Side-chain preferences of a minibinder against a Caballeronia response regulator receiver protein

The target was a response regulator receiver protein from Caballeronia, or possibly one domain of it: MDGESNRARTGRREIWTQRTAGTPQPRRVLIAHVEPNVGDSFALLLAMRGFEAVQVGDEQRAIELASTWRPQAVFVDTRLGRVAGGQVRPGTFDHALVRTLREQADTEQRLVIAFGGDEVRDPPDVLQTAGYDGVCRKPCPIWWLVDVLTRFYAR

The starting design was a 70-residue minibinder: SGNLYTGYSVEEYEALIAKFESVLANLDELIKKEPEAESFPVVTKEDIAQLAQALEEVKKKYEKQKEEDQ

The target site combined a largely hydrophobic helical surface (V38, F42, L44, L45, M48 and I142) with polar neighbours such as N37, D40, S41 and R49 and a loop from K138 to P141. The binder met it with two helices and loop residues. All structures and binding outcomes described here came from prediction, and none was measured. Each variant was built on, and compared with, the current lead.

The first variant, V42->G, was predicted to be strongly advantageous and became the current lead. This binder loop valine had rested against target V38, F42 and F115, whereas glycine only grazed target V38, F42 and K138 to C140. The binder shifted, and its G2 and L4 formed backbone hydrogen bonds with target G50 and A47. Removing the side chain may have let the loop settle where valine could not.

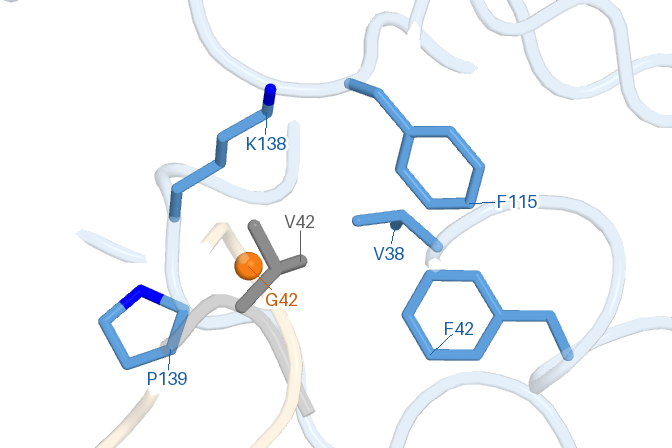
V42->G near target V38, F42 and F115, with the old side chain in gray, the new in orange and target residues in blue. Here and below, any dashes link polar atoms that lie close in one sampled model; some don't hold up in repeat predictions, and the text doesn't count them.

Combining N26->Y, P41->D and V43->I was advantageous in the prediction, and all three were carried forward. In helix 1, tyrosine exchanged a hydrogen bond to target N37 for packing against target E35 and N37. In the loop, aspartate reached target V38, and isoleucine extended valine's contact with V38 to target S41 and F42. The pose moved again, losing the N-terminal backbone bonds, while binder S22 hydrogen-bonded to target N37 and binder G42 paired backbones with target C140. Broader packing may have helped, but no single mutation could be credited.

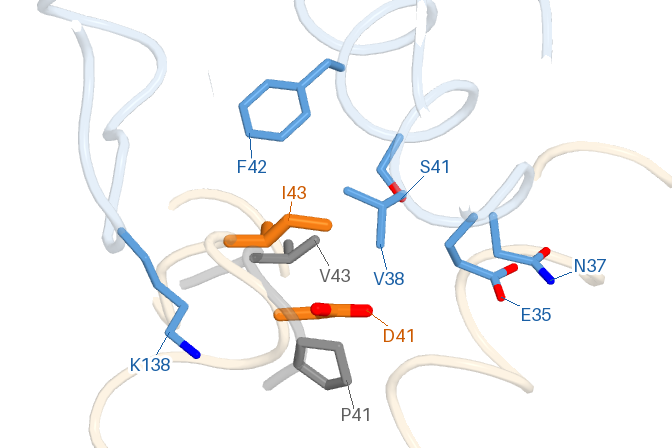
V43->I and P41->D beside target V38, S41 and F42.

F20->L, in helix 1, was predicted to be tolerated and left the current lead unchanged. Both side chains lay against target L44, suggesting that this hydrophobic contact did not require an aromatic ring.

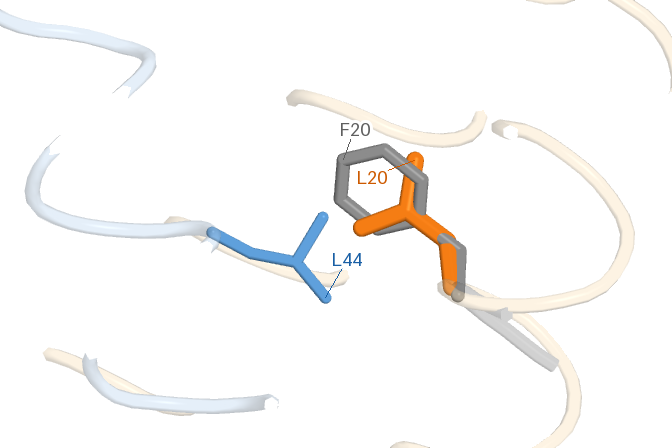
F20->L beside target L44.

The prediction for L4->Y, in the N-terminal loop, was neutral, and it was not adopted. Leucine had contacted target M48; tyrosine also reached target A47 and G50 and hydrogen-bonded to the latter's backbone. These extra contacts brought no evident benefit.

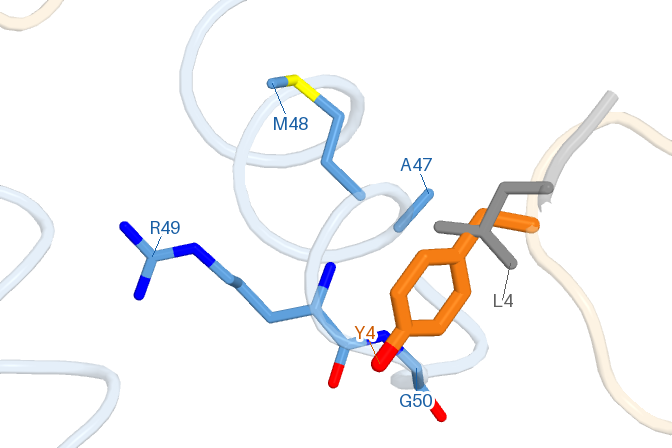
L4->Y with target A47, M48 and G50.

Y26->A with D47->E was predicted to be tolerated, so the current lead stood. Alanine kept the contact with target N37 but lost target E35. In helix 2, glutamate packed against target L45 and I142 as aspartate had, without its hydrogen bond to the I142 backbone. Binder G42 switched its own backbone bond from target C140 to I142, perhaps compensating.

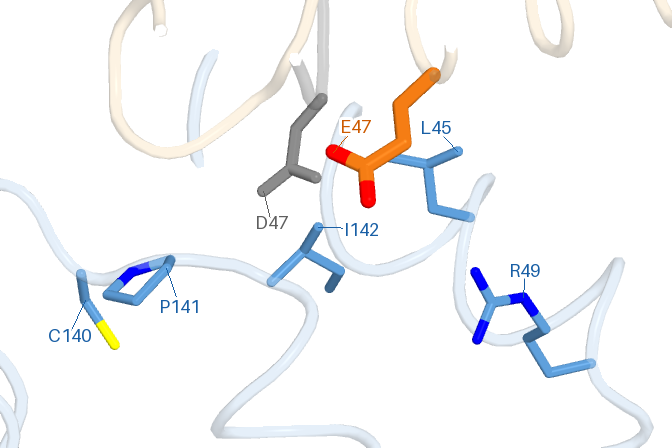
D47->E near target L45, C140 and I142.

Pairing L4->Y with Y5->F was predicted to be advantageous, and this variant became the current lead. Both loop positions stayed on target M48, and phenylalanine added target A47. Since L4->Y alone had been neutral, the gain probably came from Y5->F or from the combination. A ring without a hydroxyl may sit more comfortably against nonpolar alanine and methionine.

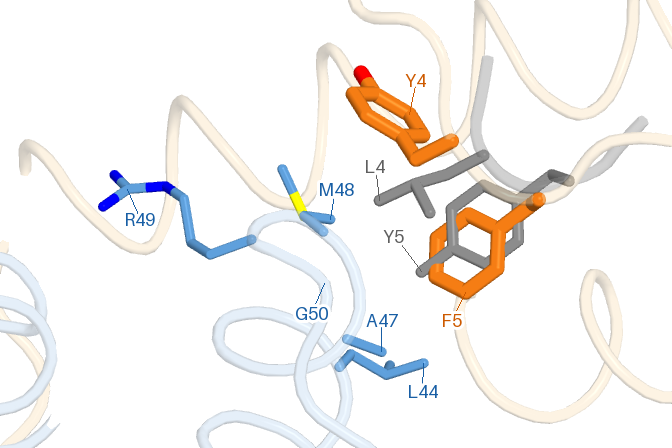
Y5->F and L4->Y beside target A47 and M48.

The combination V23->S, Y26->R and D41->V was predicted to be damaging and was dropped. In helix 1, serine scarcely reached target N37, D40 and S41, which valine had covered. Arginine formed a salt bridge with target E35 where tyrosine had packed, but binder positions 41 and 43 both lost target V38. Lost packing plausibly outweighed the new charge pair, although the mutations were not separated.

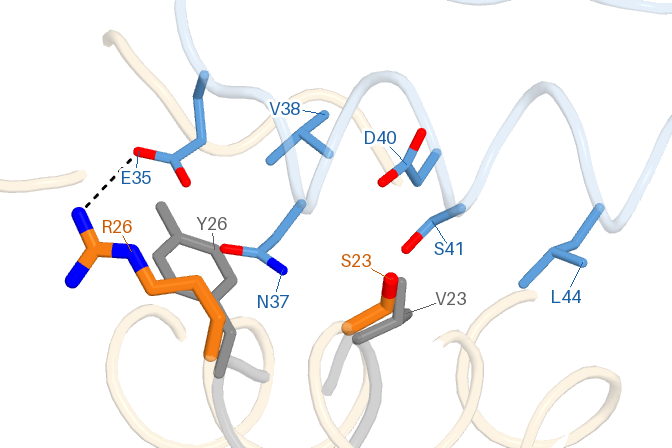
V23->S and Y26->R with target E35, N37, D40 and S41.

S22->T was tolerated in the prediction but was not kept. Threonine gave up serine's hydrogen bond from helix 1 to target N37 and merely brushed that residue, implying that the bond contributed little.

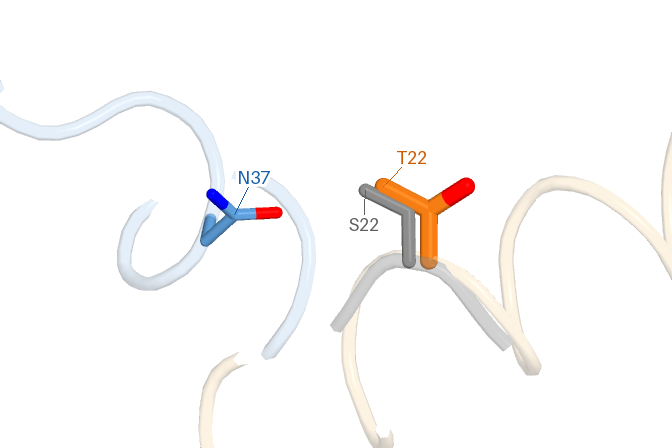
S22->T beside target N37.

F20->R was predicted to be severely damaging and was rejected. Arginine still lay against target L44, but placed a charge where phenylalanine and leucine had both offered a nonpolar surface, the likeliest cause of the decline. Along helix 1, binder K19, S22 and V23 lost contacts with target L44, N37 and D40, respectively. Binder D41 also came close to the like charge of target E35.

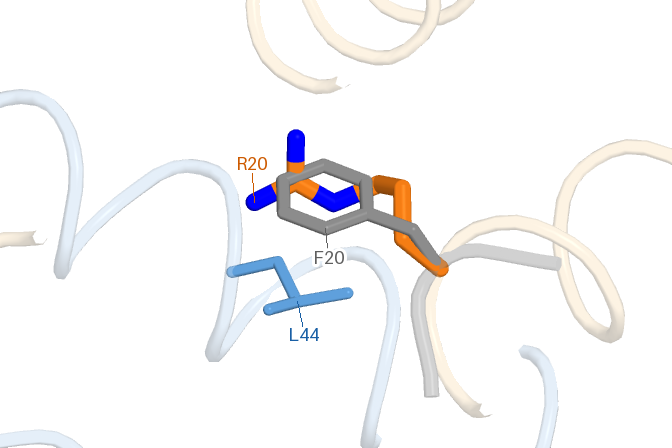
F20->R beside target L44.

For V23->Q, G42->Y and L51->Y together, the prediction was strongly damaging, and none was retained. Glutamine added hydrogen bonds to target S41 and the N37 backbone. Tyrosine at 42 replaced glycine's backbone bond to target C140 with contacts on target V38, S41 and F42, while tyrosine at 51, in helix 2, kept target L44 and L45 but lost S41. Binder S22, Y26 and D41 also lost contacts. The larger side chains may have crowded a close-fitting interface.

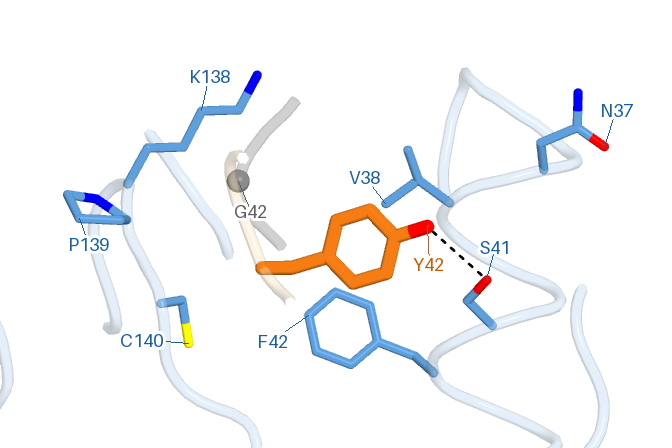
G42->Y among target V38, S41, F42 and C140.

S22->N with E63->A was predicted to be tolerated, without displacing the current lead. Asparagine, like threonine, did not preserve the hydrogen bond to target N37. Binder position 63, in helix 2, made no lasting target contact as either residue.

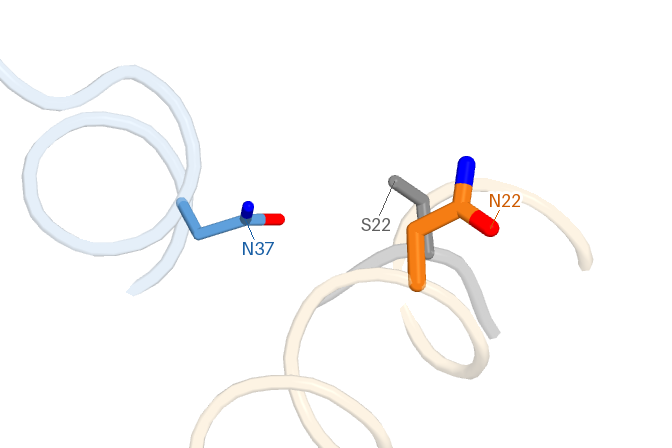
S22->N beside target N37.

The reversion I43->V was neutral in the prediction, so isoleucine remained. The shorter valine held target F42 but released target V38 and S41, while binder D41 gained a salt bridge with target R79. Either that bridge compensated or isoleucine's extra reach mattered little.

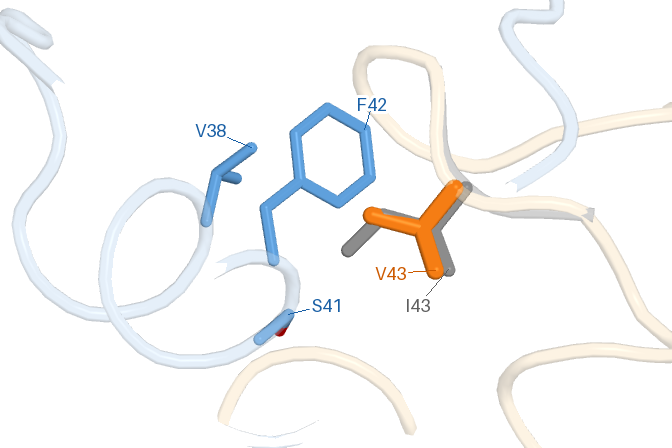
I43->V with target V38, S41 and F42.

Together, V23->L, Y26->N and L51->Q were predicted to be highly damaging and were discarded. The binder could not be placed reliably, so no new contacts could explain the result. Leucine may have been too large for valine's place against target N37, D40 and S41, and polar glutamine may have suited target L44 and L45 poorly.

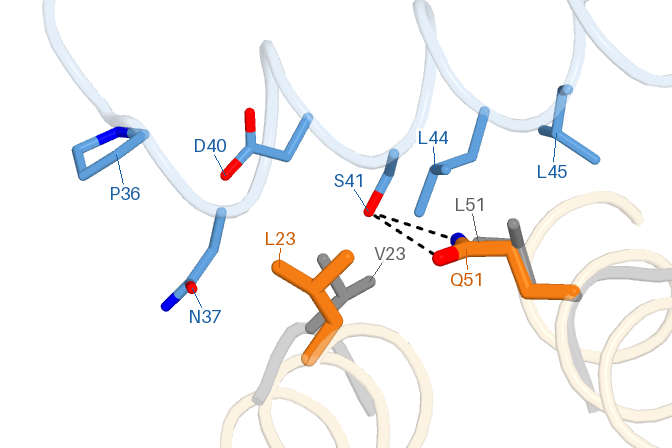
V23->L and L51->Q with target N37, D40, S41, L44 and L45.

Y4->F with Q50->E was predicted to be tolerated and was not carried forward. Phenylalanine lay on target M48 as tyrosine had, suggesting that the hydroxyl was dispensable. In helix 2, glutamate turned a hydrogen bond with target R49 into a salt bridge and touched target L45 and M48. The cost of stripping water from the charges may have offset their attraction.

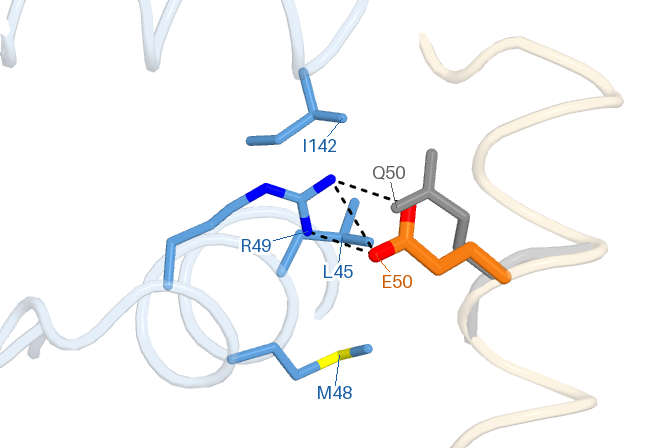
Q50->E near target L45, M48 and R49.

The single mutation F5->Q was damaging in the prediction, and phenylalanine stayed. The ring had covered target A47 and M48, whereas glutamine found no stable partner. Although binder V23 gained target L44, the result supported a preference for a hydrophobic side chain at position 5.

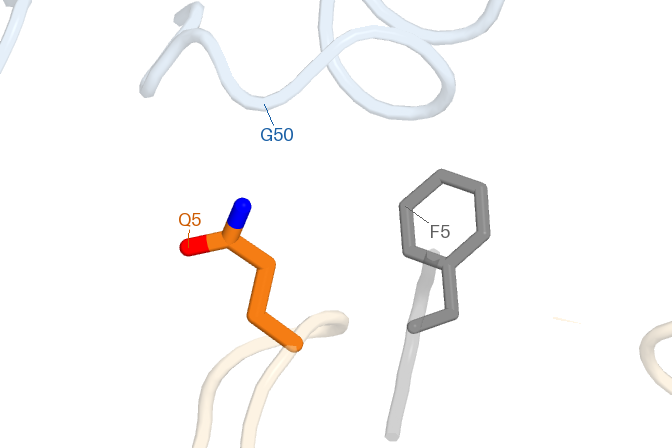
F5->Q near target G50, with the old binder laid onto the new pose.

L16->Q with D47->K was predicted to be severely damaging and was set aside. No dependable binding pose emerged. Binder L16, in helix 1, had only skimmed target L44, while D47 had packed against target L45 and I142 and bonded to the I142 backbone. Lysine cannot accept a hydrogen bond as aspartate does and might be repelled by target R49, but losing L16 could also have disturbed the binder's fold.

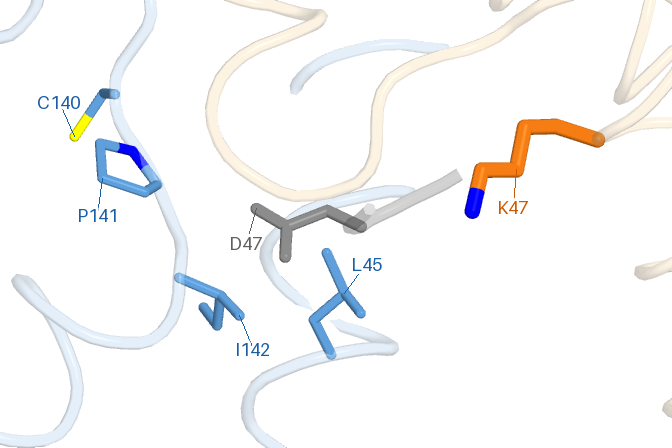
D47->K near target L45, P141 and I142, with the variant laid onto the earlier design's pose.

A variant carrying F20->M, Y26->V and L51->F was predicted to be strongly damaging and was not adopted. Methionine preserved the contact with target L44, valine kept target N37 but lost E35, and phenylalanine kept target L44 and L45 but lost S41. Binder S22 also lost its hydrogen bond. These modest changes did not explain so large a decline, though a ring at position 51 may have fitted poorly.

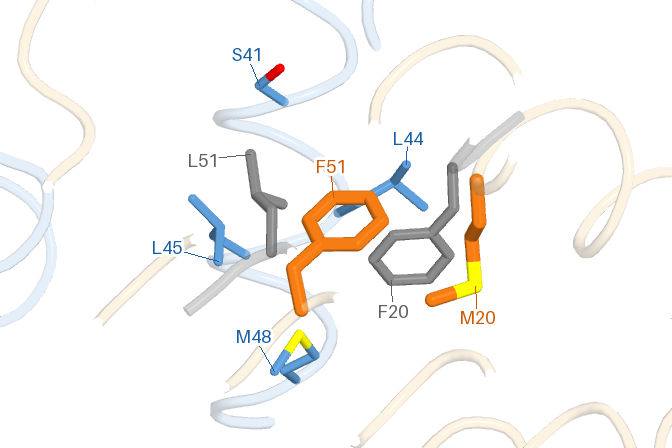
L51->F and F20->M with target S41, L44, L45 and M48.

The best design overall carried L4->Y, Y5->F, N26->Y, P41->D, V42->G and V43->I, a set predicted to be strongly advantageous over the start: SGNYFTGYSVEEYEALIAKFESVLAYLDELIKKEPEAESFDGITKEDIAQLAQALEEVKKKYEKQKEEDQ

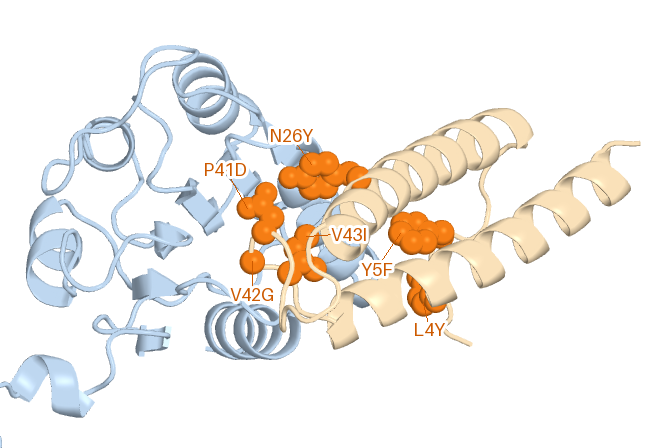
The final complex, with the target in pale blue, the binder in pale orange and side chains differing from the start as orange spheres.

The predictions favored a binder that covered the target's hydrophobic helix with nonpolar side chains and approached its C140 loop closely. The clearest preferences were glycine at binder position 42, phenylalanine at 5 against target A47 and M48, and phenylalanine or leucine at 20 against target L44. Combined mutations suggested, less securely, keeping valine at 23 beside target S41, leucine at 51 on target L44 and L45, and an acidic residue at 47 near target I142. Binder positions 4, 22, 26, 43 and 50 accepted alternatives, and extra hydrogen bonds or salt bridges did not ensure a gain. The predictions argued against arginine at 20, glutamine at 5, and combinations that put bulk at 42, lysine at 47, or aromatic or polar side chains at 51.